Designing an antibody Fv against a bacterial iron-binding protein

The target is a bacterial iron-binding protein, or possibly one domain of it: MATKLTVLSNGSLRVEGTDFELVDAQGNTYGLGGRERISICRCGLSANKPYCDGSHKGHFEHDATAFDLPAPGTAPAKPTPPPATPDQPLG

The starting Fv, with each chain numbered sequentially from its first residue: VH: EVQLVQSGAEVKKPGESLKISCKGSGYTFTKYLMSWVRQMPGKGLEWMGFINPYIGYTNYAPSFQGQVTISADKSISTAYLQWSSLKASDTAMYYCARSDSVSDGQSLDSWGQGTLVTVSS VL: DIQMTQSPSSLSASVGDRVTITCRASQSVDDLLAWYQQKPGKAPKLLIYAASSLQSGVPSRFSGSGSGTDFTLTISSLQPEDFATYYCQQDDKVPFTFGQGTKVEIK

Computed backbone of the complex, before any changes:
Amino acid sequence: MATKLTVLSNGSLRVEGTDFELVDAQGNTYGLGGRERISICRCGLSANKPYCDGSHKGHFEHDATAFDLPAPGTAPAKPTPPPATPDQPLG
Amino acid sequence: EVQLVQSGAEVKKPGESLKISCKGSGYTFTKYLMSWVRQMPGKGLEWMGFINPYIGYTNYAPSFQGQVTISADKSISTAYLQWSSLKASDTAMYYCARSDSVSDGQSLDSWGQGTLVTVSS
Amino acid sequence: DIQMTQSPSSLSASVGDRVTITCRASQSVDDLLAWYQQKPGKAPKLLIYAASSLQSGVPSRFSGSGSGTDFTLTISSLQPEDFATYYCQQDDKVPFTFGQGTKVEIK
């Protein structure tokens, strides 16, 4: 089954399927305990990173409506600078 | 074996302070959120809030914001619920409950035995 | 706040009966819905999480279904130890509200 990645608004990156591995930077595999669905933290607050534990709820804000990237080789002038607000880490 | 052991029953008068405890064992305390749940006599369950004991982050249900304080001492794997000034309406059973650490939700997969708090004149 | 409404509030049933309890959310909670069992004088016990996933150690006669706003807990063949109060809880959006409970009594 192909792996589906879903970016949840105000929430995690949900990974579902039977044909994926989660690995650290050295290539070691995380044991998933037979799970076919895991959720990856996007807010930075999880007590059990890299997994989402729900700490984001009521705090983390992101409208995850999908959009297209430009084709490779298109050099946008620059990404829009992040707002100069110091108060909201993304996680 | 995961265990959550709560402090014993309390009998208090209005205006008194109180801090009750929930000690976790059999798991890595700092990797799981801890919730508190109230059950008033003869009534259903009410989620009060959680603490992320790794960083100390708390999140309260609006009706409990400013009414109680949730805290933890990770060096002794213990979560706390406290009142600065009890009211008779605080009479209830209070449960601590551990949240699942790997899902989008916060299902409460382990519960303490409960602490009965009685507040009367 | 998301209101969770259970139906029925109580029911009487005999051992061996198929029991169905419903839970309706006032707005979508995805599949982030849990079911708990509570016996008198005891802490609640998680039965079902993520609407349909059976918690470890819970008998297979318990099952959950639904997504969005409408959810169902089913006990396929009621046993004597299943007489209890059952609660749903949405765990999608703070505050994580519970339903009012459904008391299952011996007939």

Every structure and binding outcome here is a computed prediction, not a measurement.

1. After the light Val94Leu and Phe96Trp mutations, does predicted binding go down? Prediction: Yes, it goes down relative to the incumbent, the best design so far, which here is the starting Fv. Both original CDR-L3 residues pack against target Lys57, and the variant cannot be placed on the target with confidence. Larger side chains may crowd the lysine, though neither mutation is tested alone. The incumbent stays.

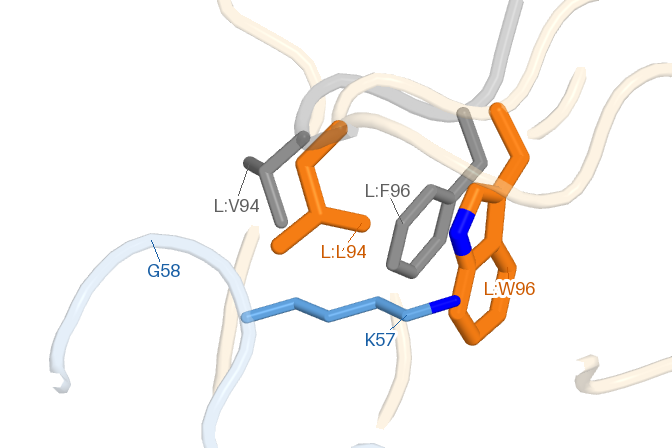
Light Val94Leu and Phe96Trp near target Lys57 and Gly58, with old side chains in gray, new ones in orange and target residues in blue. The close-ups each come from a single predicted structure, whose polar contacts are dashed; the text follows the consensus of the predictions, so the two can differ.

2. Should I expect heavy Tyr32Ser and Ser103Asn to boost binding? Prediction: No, expect little change. Position 32 in CDR-H1 only grazes target Ala47 with either side chain. In CDR-H3, Asn103 loses the backbone hydrogen bond that Ser103 makes with target Cys52, and heavy Ser101 loses some of its hold on target Asn48. Heavy Val102 gains a backbone bond with target Ser39, which may offset these losses. Neither mutation is kept.

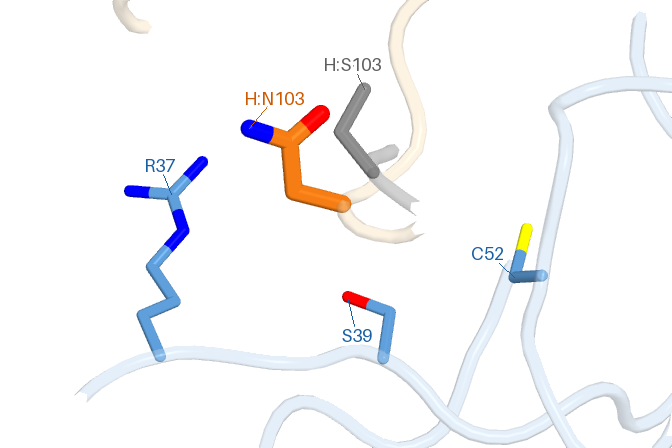
Heavy Ser103Asn with target Arg37, Ser39 and Cys52.

3. Do heavy Phe50Ile, Ser101Thr and Gly105Leu compromise predicted binding? Prediction: Yes, binding is compromised. In the incumbent's CDR-H3, Ser101 hydrogen-bonds to target Asn48, while Gly105 brushes target Asp53 and Lys57. Phe50 in CDR-H2 lies loosely against target Gly54 and Ser55. The variant has no reliable bound structure, so there are no new contacts to show which mutation does the harm. All three are dropped.

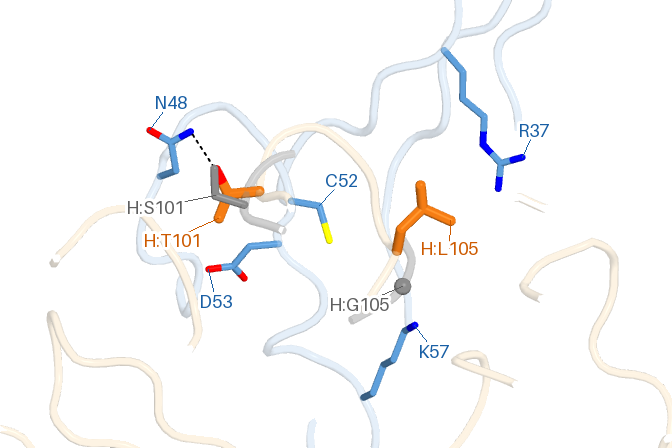
Heavy Ser101Thr and Gly105Leu with target Arg37, Asn48, Cys52, Asp53 and Lys57.

4. Is the heavy Phe50Arg, Tyr57Leu and Gln106Asn variant predicted to be affinity-enhancing, affinity-reducing or neutral? Prediction: Affinity-enhancing. Arg50 turns a faint touch into a hydrogen bond to the backbone of target Gly54. Leu57 keeps the tyrosine's packing on target His59 and adds target Leu45, while neighboring heavy Thr58 and Asn59 gain hydrogen bonds to that histidine. The shorter Asn106 leaves Gly54 and bonds to target Lys57 and the backbone of target Asp53. Polar side chains plausibly suit this loop's exposed backbone, but the credit is shared. This variant becomes the incumbent.

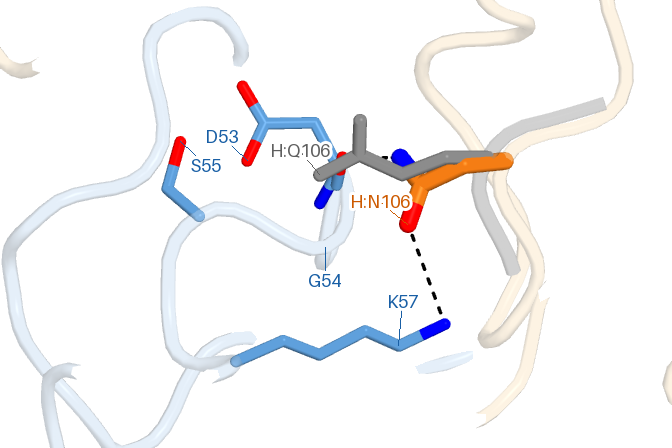
Heavy Gln106Asn with target Asp53, Gly54, Ser55 and Lys57.

5. With heavy Val102Phe and Gly105Asn, does modelled binding fall? Prediction: No, it rises sharply instead. Val102 packs on target Arg35 and Tyr51, whereas Phe102 lies against target Asn48. Heavy Ser101 gives up its side-chain bond and packing there and settles against target Asp53, and the backbone of heavy Lys31 gains a bond to Asn48. Asn105 makes no lasting target contact. The ring may cover Asn48 well, or replacing a flexible glycine may steady CDR-H3; the pair cannot be separated. Both mutations are carried forward.

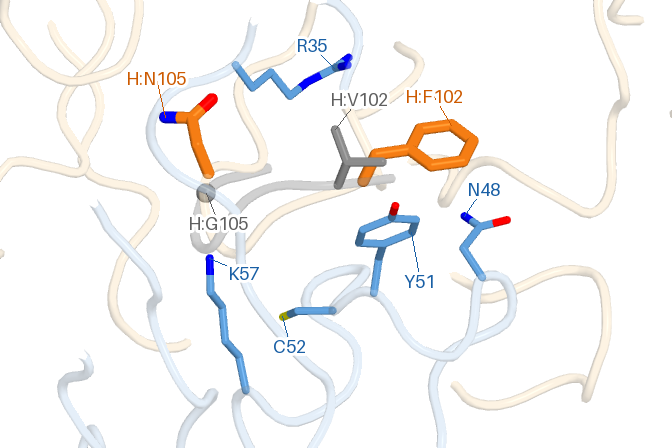
Heavy Val102Phe and Gly105Asn with target Arg35, Asn48, Tyr51, Cys52 and Lys57.

6. Is a boost in binding expected from heavy Asn59Ser and light Asp91Trp? Prediction: No, expect a steep decline. Ser59 in CDR-H2 still hydrogen-bonds to target His59, but loses the asparagine's packing there and its bond to the backbone of target Lys57. Trp91 in CDR-L3 keeps its backbone bond to Lys57, yet replaces a negative charge near that lysine with a bulky ring. Heavy Lys31 also loses contacts with target Asn48, and new CDR-H3 contacts with target Asn48 and Cys52 apparently do not compensate. Either mutation could be responsible, and the incumbent stands.

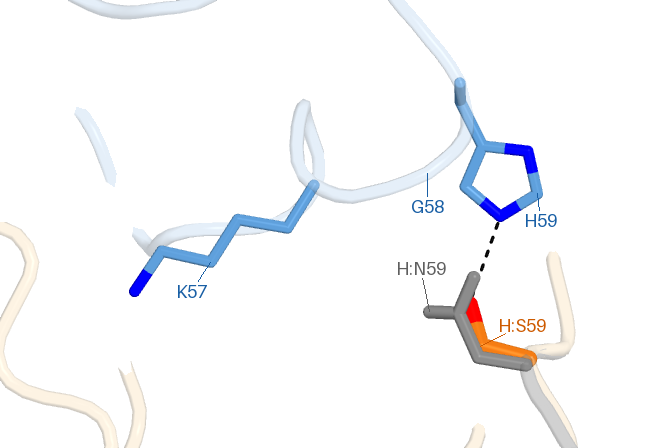
Heavy Asn59Ser with target Lys57, Gly58 and His59.

7. Tell me if heavy Asn52Gln is predicted to compromise binding. Prediction: It isn't; it strengthens it. In the incumbent, this CDR-H2 asparagine hydrogen-bonds only to target Ser55. Glutamine keeps that bond, reaches target Asp53 and the backbone of target Leu45, and packs on target Ala47. Heavy Leu57 gains packing on Ser55, although heavy Ile55 and Ser101 lose some of theirs. The gain belongs to this single mutation, probably because an extra methylene lets the same amide bridge separate parts of the target loop. Gln52 joins the incumbent.

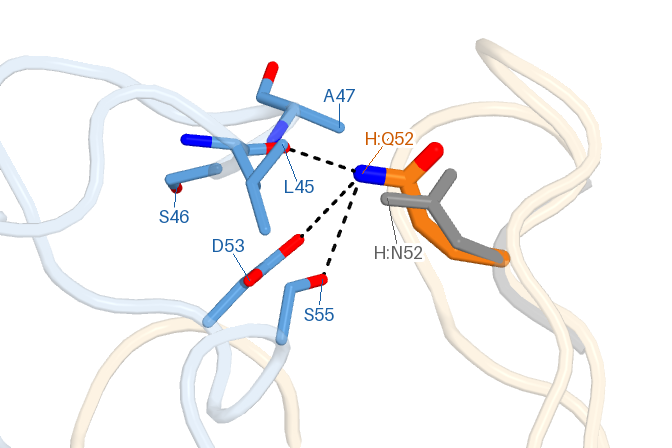
Heavy Asn52Gln with target Leu45, Ser46, Ala47, Asp53 and Ser55.

8. Classify the predicted effect on affinity of heavy Lys31Leu and Leu57Arg together with light Asp30Ser. Prediction: Strongly affinity-reducing. In the incumbent, Lys31 in CDR-H1 bonds to the backbone of target Ala47 and sits against target Asn48. Leu57 packs on target Leu45, Ser55 and His59, and light Asp30 forms a salt bridge with target Arg14. The variant yields no trustworthy complex. Leucine cannot make lysine's side-chain hydrogen bond, and arginine may fit poorly against Leu45, but the cause stays uncertain. None is retained.

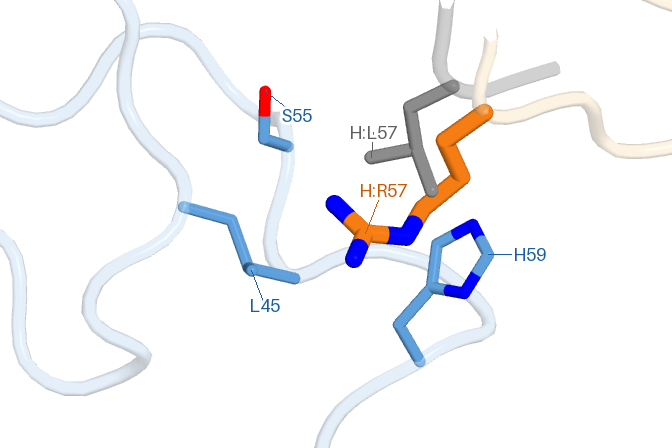
Heavy Leu57Arg with target Leu45, Ser55 and His59.

9. Does predicted binding drop after heavy Leu33Ile? Prediction: No, it stays about level. Both isomers pack on target Asp53 from CDR-H1, which suggests that this contact is indifferent to where the side chain branches. Heavy Asp104 picks up a hydrogen bond to target Ser12 without an evident benefit. The incumbent keeps Leu33.

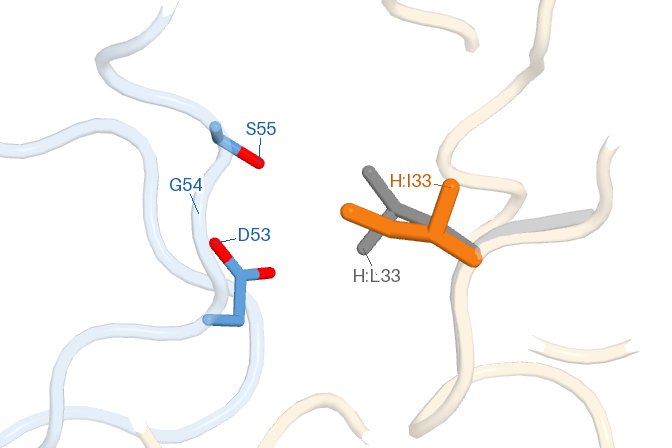
Heavy Leu33Ile with target Asp53, Gly54 and Ser55.

10. Should I expect heavy Ser101Thr on its own to boost binding? Prediction: No, expect a decline. Threonine keeps the backbone bond to target Asn48 and adds a side-chain bond, and heavy Asp104 gains a backbone bond to target Ser39. However, heavy Gln52 loses its bond to target Asp53, and heavy Asn59 stops packing on target His59. The added methyl group may shift the fit at the expense of CDR-H2. This mutation could also have contributed to the decline in variant 3. Ser101 stays.

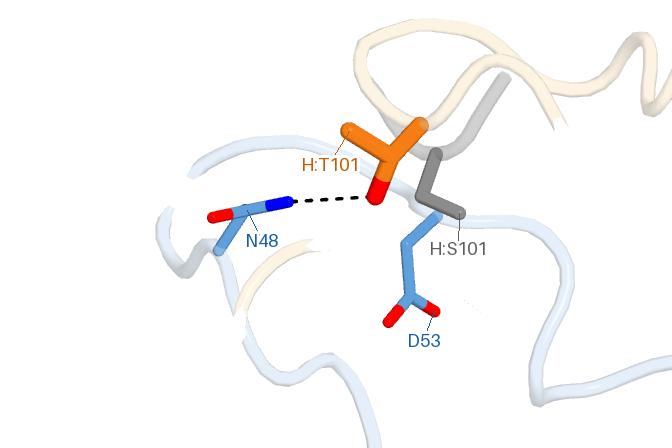
Heavy Ser101Thr with target Asn48 and Asp53.

11. Does light Leu32Phe compromise modelled binding? Prediction: No, binding is essentially intact. Leucine at this CDR-L1 position skims target Arg14 and Lys57, and phenylalanine adds only a light touch on target Leu8. Light Asp30 loses its salt bridge with Arg14, while CDR-H3 gains contacts with target Ser12, Ser39 and Asp53. The changes appear to balance, and the mutation is not adopted.

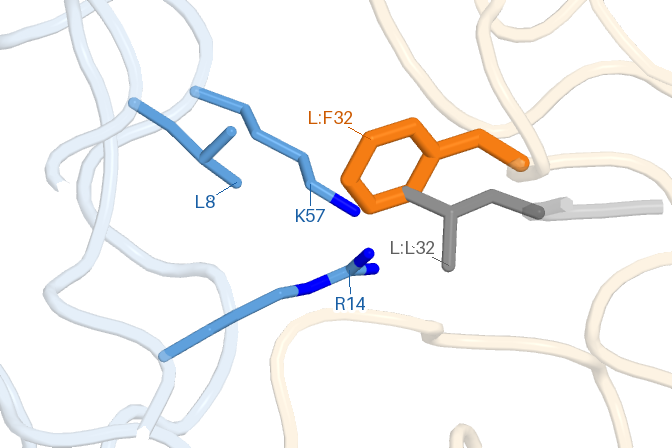
Light Leu32Phe with target Leu8, Arg14 and Lys57.

12. Is the light Val29Ile, Asp30Tyr and Leu32Phe variant predicted to enhance affinity, reduce it or be neutral? Prediction: Neutral. Position 29 has no steady contact with the target before or after. Tyr30 gives up the salt bridge with target Arg14, but Phe32 now packs on target Leu8 and Arg14, and heavy Asp104 also packs on that arginine. Packing may stand in for the charge pair, so the Asp30 bridge seems dispensable in this setting. The incumbent is unchanged.

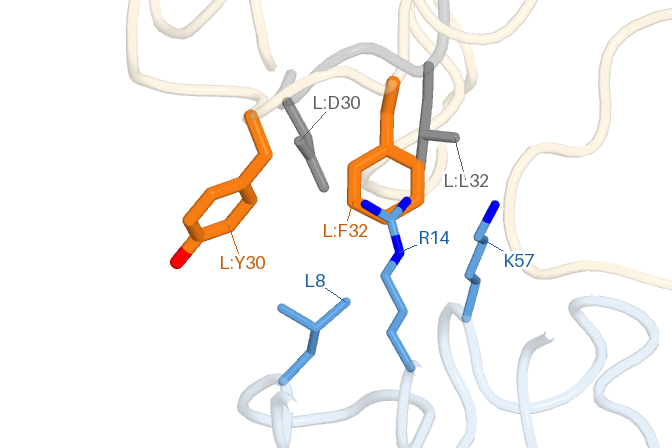
Light Leu32Phe and Asp30Tyr with target Leu8, Arg14 and Lys57.

13. After heavy Asp100Glu and light Lys93Asp, does predicted binding go down? Prediction: No, it holds roughly level. Neither acid at position 100 in CDR-H3 engages the target steadily. In CDR-L3, Lys93 has no regular partner, and Asp93 merely brushes target Gly58. Both positions probably lie too far from a target charge to matter much. Neither mutation is carried forward.

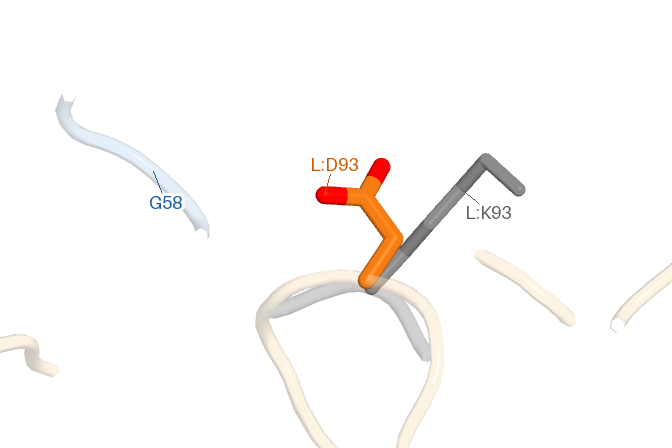
Light Lys93Asp with target Gly58.

14. Can I expect a boost in binding from heavy Ser107Pro? Prediction: No, expect no real change. Neither residue makes a persistent target contact from this end of CDR-H3. Proline restricts the backbone, and nearby heavy Ser101 and Asp104 gain contacts with target Asp53, Ser12 and Ser39, but these bring no clear advantage. The incumbent keeps Ser107.

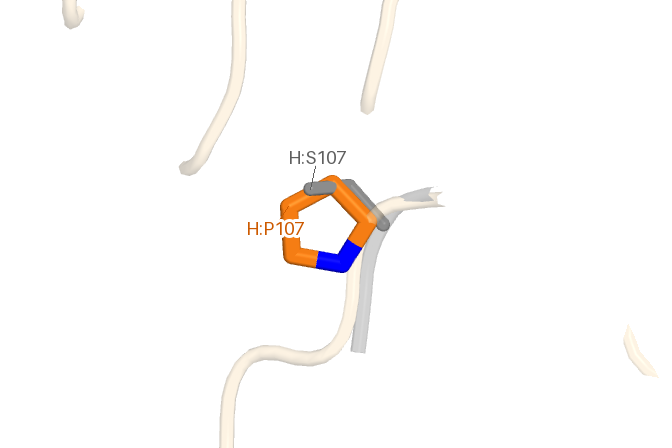
Heavy Ser107Pro, with no target residue close enough to be drawn.

15. Tell me if light Lys93Asp alone compromises predicted binding. Prediction: No, binding is about the same. Like the lysine, the aspartate finds no steady partner on the target, which probably explains why reversing the charge does so little. Heavy Lys31 adds a bond to target Asn48, and the bond from heavy Asp104 to target Ser12 appears again, as in several other neutral variants. The incumbent remains.

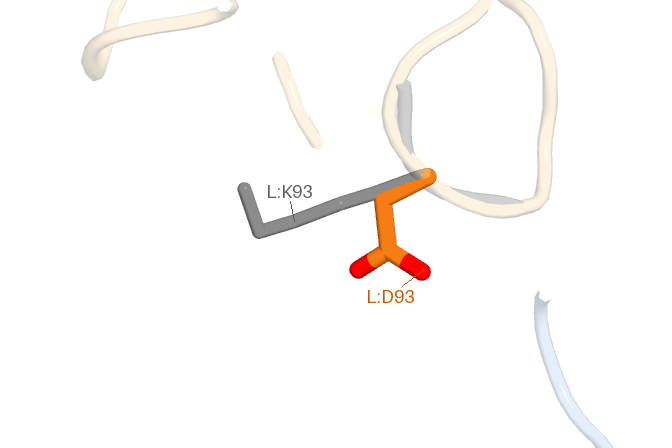
Light Lys93Asp, with no target residue near enough to be shown.

The best design overall is variant 7, which is predicted to bind far better than the starting Fv, with a confidently modelled interface. It carries heavy Phe50Arg, Asn52Gln, Tyr57Leu, Val102Phe, Gly105Asn and Gln106Asn, and its light chain is unchanged.

Its sequence is: VH: EVQLVQSGAEVKKPGESLKISCKGSGYTFTKYLMSWVRQMPGKGLEWMGRIQPYIGLTNYAPSFQGQVTISADKSISTAYLQWSSLKASDTAMYYCARSDSFSDNNSLDSWGQGTLVTVSS VL: DIQMTQSPSSLSASVGDRVTITCRASQSVDDLLAWYQQKPGKAPKLLIYAASSLQSGVPSRFSGSGSGTDFTLTISSLQPEDFATYYCQQDDKVPFTFGQGTKVEIK

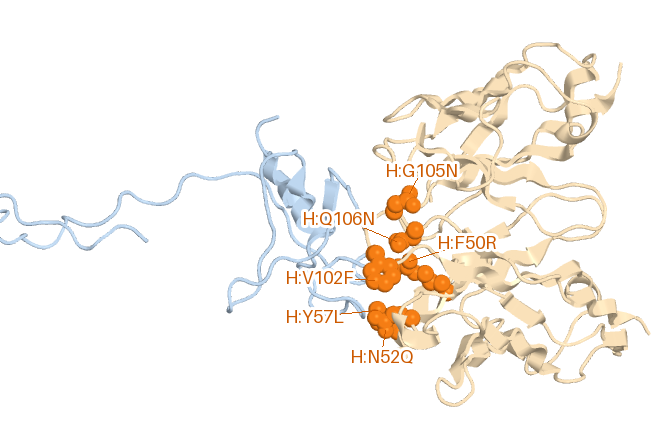
The whole final complex, with the target in pale blue, the binder in pale orange and side chains that differ from the start as orange spheres.

What does this target want from a binder? The predictions favor a close, largely polar grip on the target loop from Leu45 to His59. In CDR-H2, that means hydrogen-bonding side chains with enough reach at heavy Arg50, Gln52 and Asn59, alongside nonpolar packing from Leu57. Only Gln52 shows its benefit in isolation. Around target Ala47 and Asn48, the favored arrangement is heavy Lys31, a small Ser101 and an aromatic Phe102, which arrives together with Asn105. Heavy Asn106 bonds to target Asp53 and Lys57, and light Asp91, Val94 and Phe96 also gather around that lysine. On the target's strands, the acidic heavy Asp104 and light Asp30 pair with Arg14, and light Asp31 with Arg37, although Asp30 appears replaceable when Phe32 packs nearby.

The predictions argue against threonine at heavy 101 and, less certainly because the mutations come in groups, against larger CDR-L3 side chains around target Lys57 or giving up heavy Lys31, Leu57 or Asn59. They show little to gain from the mutations tried at heavy 32, 33, 100, 103 and 107 or light 29, 30, 32 and 93. They also suggest that a new hydrogen bond is worth little if it costs contacts elsewhere on the loop.